The target is a NUDIX hydrolase from Actinomycetes: MDLLPFDEYVRSLNRKRMSAGVLFRDEADRVLFVEPSYKPHWDIPGGACEEGEPPWRTAAREVTEEVGIDRPLGNLLVIDYIPDDSRMPEGMAYVFDGGQVTEAEIKALTITDPEILSVELLPLDTAALRLKPILARRIAVALDAARAGELLICEDGRRVAQ

The starting binder is a nanobody: EVQLVESGGGVVQPGGSLRLSCAASGFTLSEYDVSWVRQAPGKGPEWVSSIEAEDGKLLYADSVKGRFTISRDNSKNTLYLQMNSLRPEDTALYYCAKESPDSIYAYDLSSQGTLVTVSS

The predicted pose of the binder on its target:
């Protein structure tokens, strides 16, 4: 076995892009979605992890920036491996539990991020046509995870056998 | 080199028309969700129209439905936006963008933009 020089070995390590989102829900399991100004599809609060930023810090930062909620996050609900395709490198998506919110709390929010047009609590079934399919699948698993008090593992938004 | 280069902006009177073009190089447009986005002076970016990669579905913001038409010419690897019945509120920097199928927070690549000014 030939060992690589250290700096060559470091450069040879595969990388995965990472993102983190937060599942907020009400007692009826409606989910908090954000409507971005710059793309047609809705999302949950969250975003891409920045350099040096772990997923739990990304999740907290994006929630504060996008919806102005400044609460400790709960447990991790979903880790979703996103396979490489011919267009995007492989990645990891993390969904954290934001806990429960009420309609009144959401209506009281002051949205200051110009890239967020609106926020809304919606049943996943209602929202699904406004979402990328992988995100809709991931949120469905996140809701199951929250109900069960578990962490669930996905590939391409689909549960892997456990 | 992976690039998106747009053209076709200019000054036009209300009710007029313009056609924007966005040529892609280094990747195949039809494999990606592709969009037109605009940014008016002093405002944040606003999505205008998209073609989805999976099924070719055309999407439009409510503010442009019936007036704008998005299209793609795969032989030229070029995205188009036909803008009719233009209004002063359509004045903006228009750019095209390529979106990852799994990313909804950021475009993968965007062009620099072409200015459209609608004024009498």
């Amino acid at each position: 076995m030939d060992l690589l020089p250290f700096d060559e070995y470091v450069r040879s390590l595969n990388r995965k892009r990472m993102s983190a989102g937060v599942l907020f829900r009400d007692e009826a399991d409606r989910v908090l979605f954000v409507e971005p100004s710059y793309k047609p599809h809705w999302d949950i609060p969250g975003g891409a992890c920045e350099e040096g930023e772990p997923p739990w810090r990304t999740a907290a930062r994006e929630v504060t920036e996008e919806v102005g909620i400044d609460r400790p996050l709960g447990n991790l609900l979903v880790i979703d491996y996103i396979p490489d395709d011919s267009r995007m490198p492989e990645g990891m998506a993390y969904v954290f539990d934001g806990g429960q919110v009420t309609e009144a709390e959401i209506k009281a929010l002051t949205i200051t991020d110009p890239e967020i047009l609106s926020v809304e609590l919606l049943p996943l079934d209602t929202a699904a046509l406004r979402l990328k399919p992988i995100l809709a699948r991931r949120i469905a698993v996140a809701l199951d995870a929250a109900r069960a008090g578990e962490l669930l593992i996905c590939e391409d938004g689909r549960r892997v056998a456990q | 080199e992976v690039q998106l280069v747009e053209s076709g902006g200019g000054v036009v009177q209300p009710g007029g028309s313009l056609r924007l073009s966005c040529a892609a190089s280094g990747f195949t447009l039809s494999e990606y969700d592709v969009s037109w986005v605009r940014q008016a002076p002093g405002k944040g970016p606003e999505w205008v129209s998209s073609i989805e990669a999976e099924d070719g579905k055309l999407l439009y913001a409510d503010s442009v439905k019936g007036r704008f038409t998005i299209s793609r010419d795969n032989s030229k690897n070029t995205l188009y936006l036909q803008m009719n019945s233009l209004r002063p509120e359509d004045t903006a920097l228009y750019y095209c963008a390529k979106e990852s199928p799994d990313s909804i927070y950021a475009y993968d690549l965007s062009s620099q933009g072409t200015l459209v000014t609608v004024s009498s």

The site spans a strand surface around target R17 and I82, the S37–D43 loop, and patches at R87 and K132. Binder P45, W47 and Y107 lie along that loop, while binder D33 and D102 form salt bridges with target K132 and R17, respectively. Numbering runs sequentially along each chain, not by an antibody scheme, and every swap is in the binder. All structures and changes in binding are computed, not measured.

## Mutant 1

E52N, A53V and Y105G together outperform the start in silico. In CDR2, N52 gives up a hydrogen bond to target H41, and V53 has no lasting contact. In CDR3, the removed tyrosine only grazed the target, and binder I104 and A106 now meet target R17 and Y38, respectively. The loop may settle differently, but no swap can be credited alone. This becomes the working design.

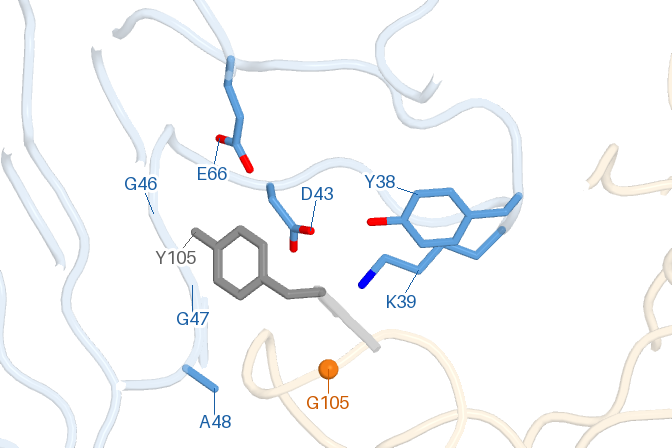
Y105G near target Y38, K39 and D43, with the old side chain gray, the new one orange and target residues blue. Only one of the repeated predictions is pictured each time, with dashes for its possible hydrogen bonds; a bond that most other predictions lack is treated as absent in the text.

## Mutant 2

With I104M and G105Y, the mutant outperforms the working design in silico. M104 keeps isoleucine's contacts with target R17, S19 and I82 and extends to M18 and G91–A93. The restored tyrosine now lies against target S19, D43 and G46–A48 and hydrogen-bonds to the I44 backbone. The backbones of binder D102 and S103 also bond to target R138. Flexible methionine may let the whole loop seat more deeply. Both swaps carry forward.

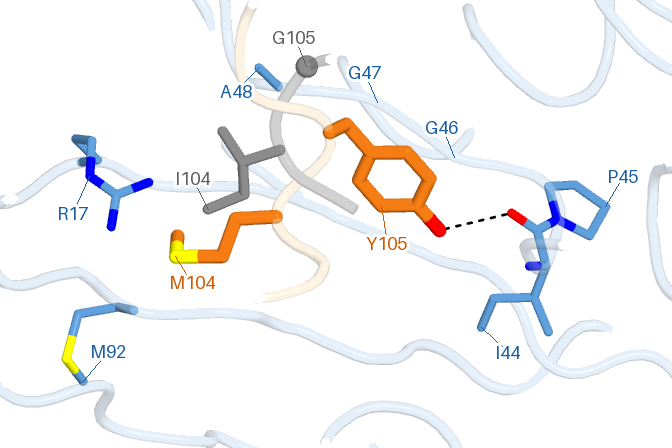
I104M and G105Y beside target R17, I44–A48 and M92.

## Mutant 3

The combination of Y32F, S103G and Y105G underperforms in silico. F32, in CDR1, adds contact with target M88, but G103 loses its hold on target L135 and R138. G105 offers only a backbone hydrogen bond to target K39. Unlike in mutant 1, the tyrosine being removed is well seated, which probably makes it costlier to lose.

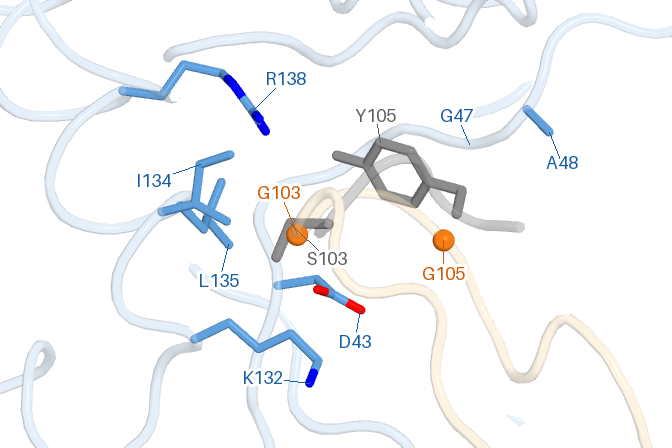
Y105G and S103G near target D43, A48, L135 and R138.

## Mutant 4

E54Q, S100D and D102L underperform by a wide margin in silico. Q54 still rests on target P133. L102 contacts target I82 but forfeits the R17 salt bridge and the R138 hydrogen bond. D100 picks up target R17 instead, suggesting that an acid elsewhere in the loop is no ready substitute.

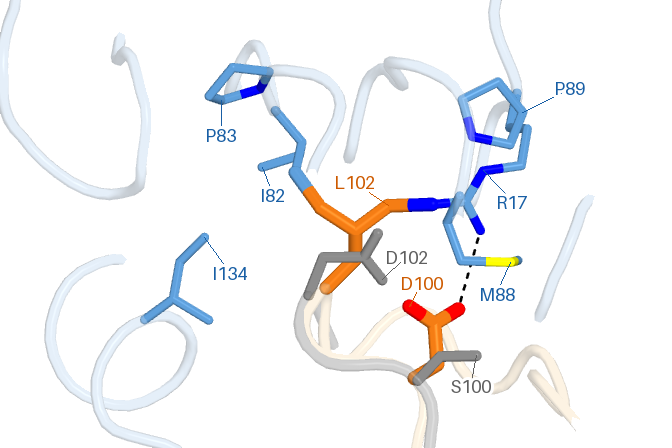
D102L and S100D near target R17, I82 and M88.

## Mutant 5

Carrying Y32F, D102P and S103T, this mutant heavily underperforms in silico. Its pose is too uncertain to read contacts from. Proline removes the charge that paired with target R17 and restricts the backbone, either of which could disturb CDR3.

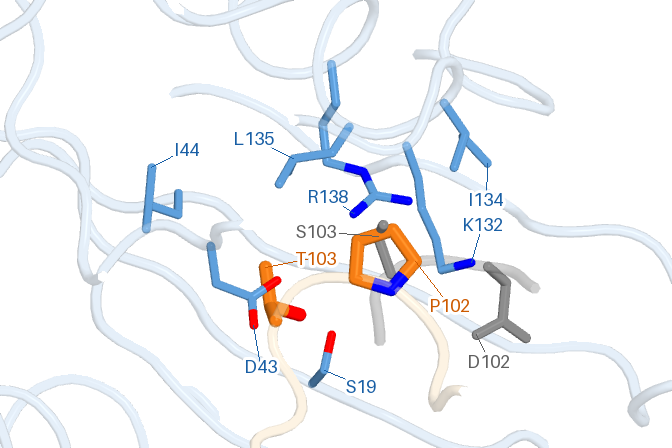
D102P and S103T laid onto the working design's pose, near target S19, L135 and R138.

## Mutant 6

E54D, Y105G and A106G greatly underperform the working design in silico. The shorter D54 scarcely reaches target P133, the tyrosine's contacts vanish, and binder D102 and S103 both release target R138. Adjacent glycines may leave the loop too slack.

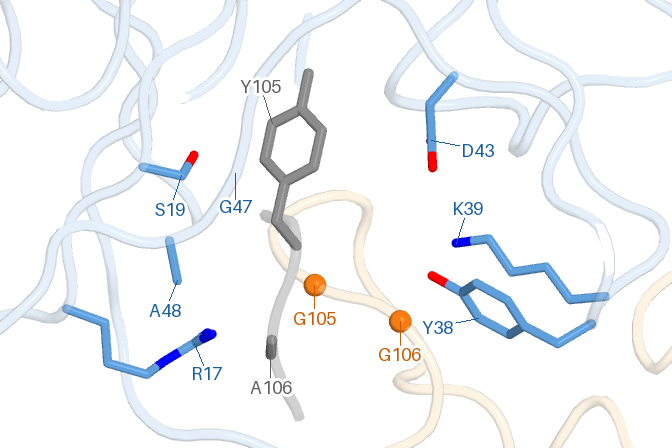
Y105G and A106G near target R17, Y38, K39 and D43.

## Mutant 7

Swapping in E31M, D102E and S103A gives a mutant that underperforms in silico. M31 keeps the backbone bond to target R87, and A103 still touches target L135. The longer E102 forms its salt bridge with target R138 instead of R17, while binder M104 slides from target R17–S19 toward G21 and D43. Keeping the charge apparently does not ensure the same loop placement.

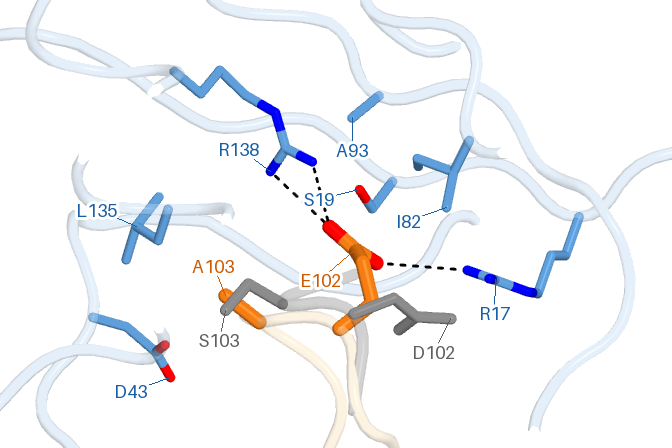
D102E and S103A among target R17, I82, L135 and R138.

## Mutant 8

The M104V, Y105R and D108Y mutant underperforms severely in silico. No reliable pose emerges, so contacts cannot explain the result. Plausibly, valine lacks methionine's reach and arginine fits poorly where the aromatic ring sat.

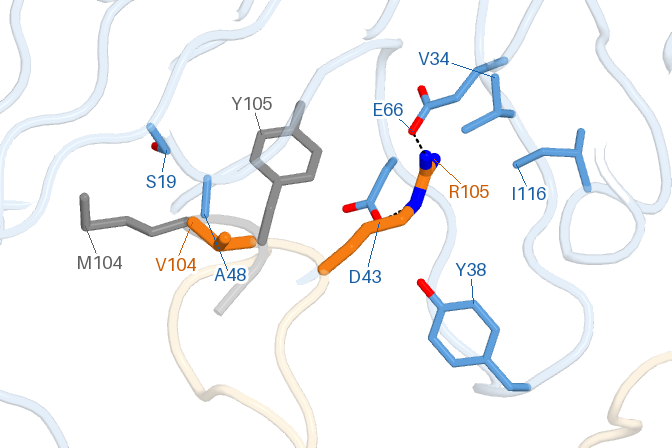
Y105R and M104V with target S19, Y38, D43 and E66.

## Mutant 9

Together, E54D, M104F and Y105G underperform by a large margin in silico. D54 retains target P133. F104 leaves target I82 and G91–A93 for A20, G21, I44 and G47, partly occupying the tyrosine's vacated site. The backbone bonds to target R138 disappear, so the relocated ring may pull the loop out of place.

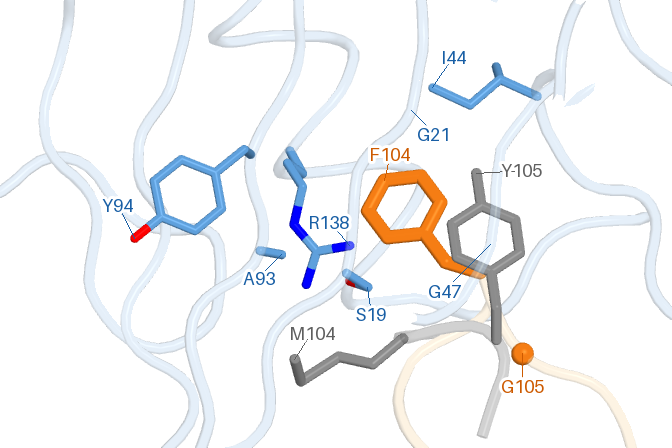
M104F and Y105G near target S19, G21, I44 and G47.

## Mutant 10

Y32L, N52E and K57E outperform the working design, still mutant 2, in silico. E52 restores the hydrogen bond to target H41, L32 only brushes target R87, and position 57 makes no lasting contact before or after. Binder E31 leans onto target R87, and binder E99 gains a salt bridge to target K39. Added negative charge may suit the site's basic residues, though the swaps are not tested separately. All three are kept.

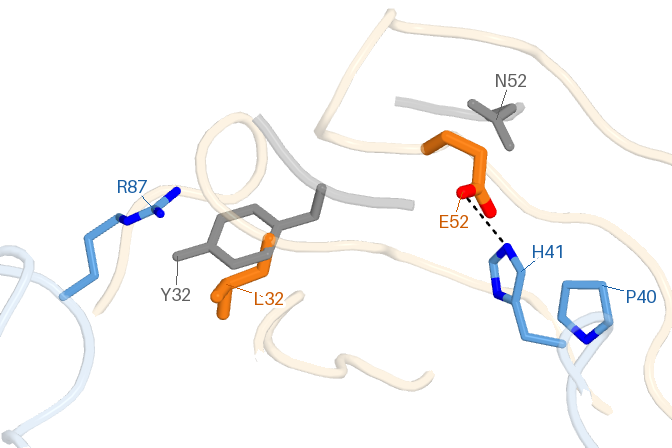
Y32L and N52E near target P40, H41 and R87.

## Mutant 11

Against the new working design, L59F with M104L underperforms sharply in silico. In the framework, F59 loses target P40. L104 keeps target S19, I82, G91 and A93 but misses R17, M18 and M92. Both swaps remain hydrophobic, which points to shape as the problem at one or both positions.

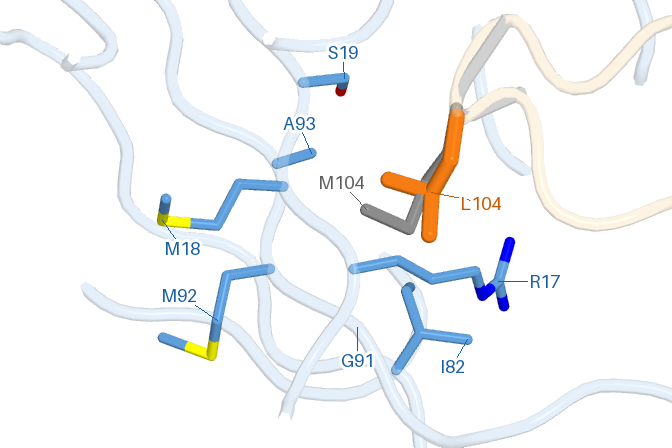
M104L against target R17–S19, I82 and G91–A93.

## Mutant 12

E31L, S103G and Y105G strongly underperform in silico. L31 still touches target R87 but loses the backbone bond to it. G103 keeps its bond to target R138 while giving up L135, and nothing replaces the tyrosine's contacts. The CDR3 backbone alone seems insufficient here.

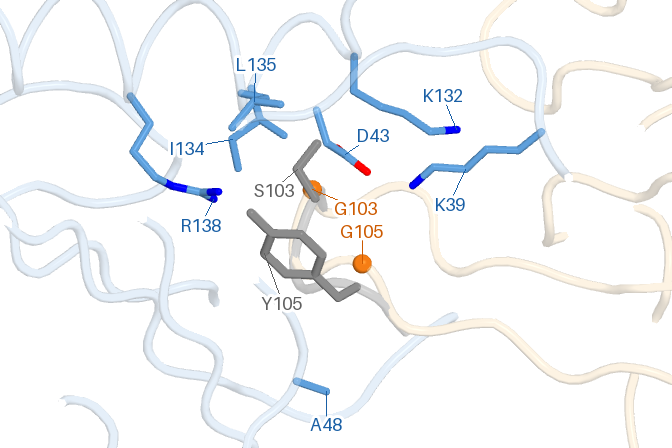
Y105G and S103G near target K39, D43, L135 and R138.

## Mutant 13

Pairing E31Q with S100T makes the binder underperform greatly in silico. Q31 retains only the backbone bond to target R87. T100 stays against target M88 but loses its backbone bond to K132, and binder Y105 slips off target A48. Lost charge or threonine's branching may matter, though these modest changes do not fully explain so large a drop.

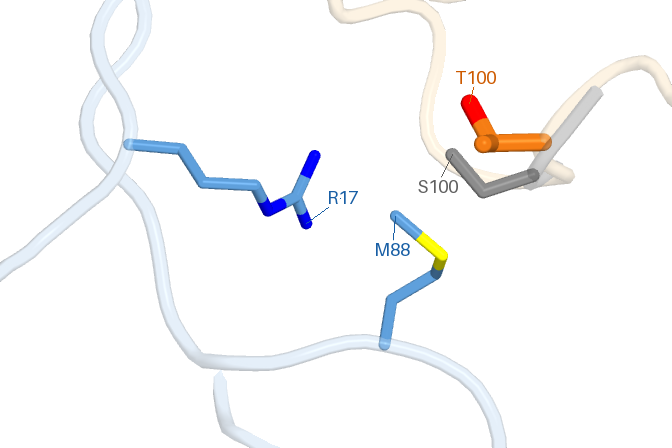
S100T beside target R17 and M88.

## Mutant 14

With E31D, S103G and Y105L, the mutant underperforms by a wide margin in silico. D31 preserves the contacts with target R87. However, L105 sits on target Y38, away from the tyrosine's site, G103 bonds to target K39 instead of R138, and binder M104 loses target G91–A93. The trouble appears to lie in a displaced CDR3.

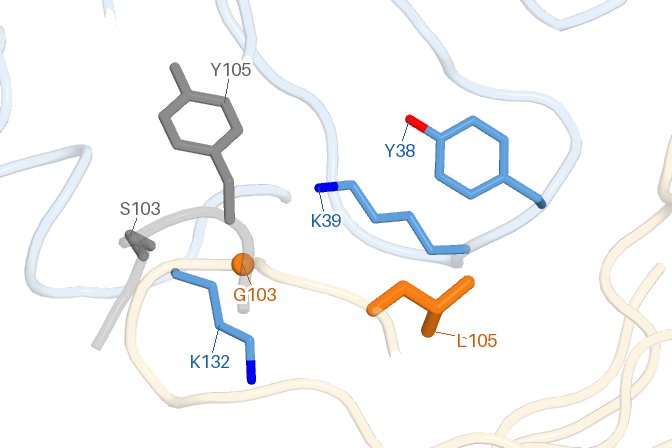
Y105L and S103G near target Y38, K39 and K132, with the old binder laid onto the new pose.

## Mutant 15

V53S, S100P and Y105G heavily underperform in silico. Position 53 has little contact to lose. P100 still meets target M88, but the backbone bond to K132 goes, as do the tyrosine's contacts. Binder S103 and Y107 also lose hydrogen bonds to target R138 and Y38, respectively, suggesting disruption along the loop.

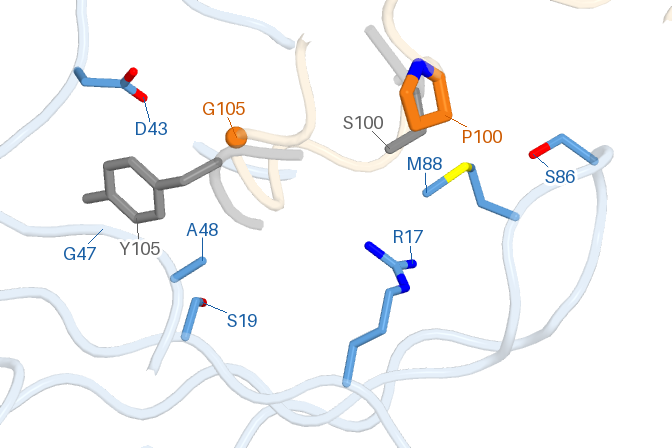
Y105G and S100P near target R17, D43, A48 and M88.

## Mutant 16

D102L plus Y105R underperforms severely in silico. The pose shifts: R105 forms salt bridges with target E66, D113 and E115, and L102 covers much of the surface that methionine occupies in the working design. Binder V37 and L59 lose target Y38 and P40, respectively. The new ion pairs apparently cannot repay the loss of the original fit.

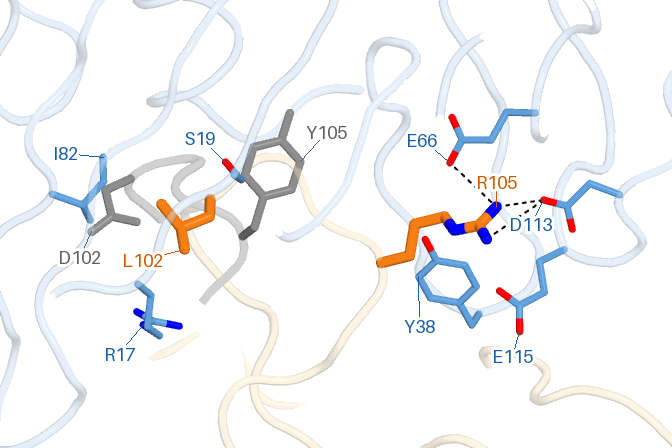
Y105R and D102L near target R17, I82, E66, D113 and E115, with the old binder laid onto the new pose.

## The resulting design

Mutant 10 is the best overall and far outperforms the start in silico. Its net swaps are Y32L, A53V, K57E and I104M: EVQLVESGGGVVQPGGSLRLSCAASGFTLSELDVSWVRQAPGKGPEWVSSIEVEDGELLYADSVKGRFTISRDNSKNTLYLQMNSLRPEDTALYYCAKESPDSMYAYDLSSQGTLVTVSS

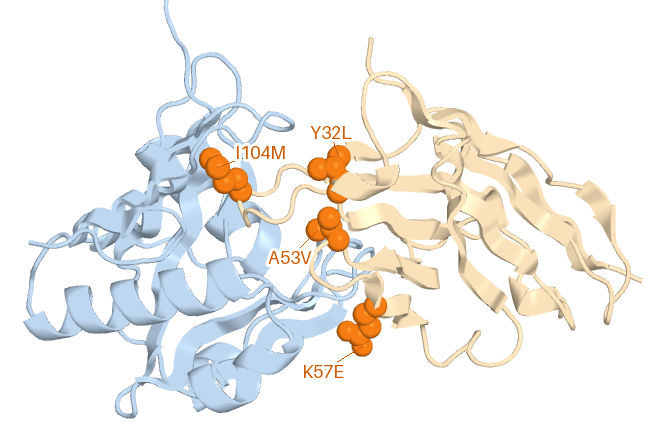
The final complex, with the target pale blue, the binder pale orange and side chains that differ from the start as orange spheres.

For this target, the predictions favor a closely fitted CDR3. That means a short acid at 102 for target R17, serine at 103 beside target L135 and R138, unbranched methionine at 104 across the strands, and tyrosine at 105 against target D43 and G46–A48. Binder S100 and E99 support it at target M88, K132 and K39.

Around that core, the favored design keeps binder V37, P45, W47, L59 and Y107 along target S37–P40. It also places acidic binder residues E31, D33 and E52 by target R87, K132 and H41, respectively.

Because the swaps come in groups, individual preferences remain inferences. The predictions disfavor replacing seated CDR3 side chains with glycine or proline, putting branched or aromatic residues at 104, lengthening or neutralizing the acid at 102, and trading the seated tyrosine for leucine or arginine, even when new contacts appear.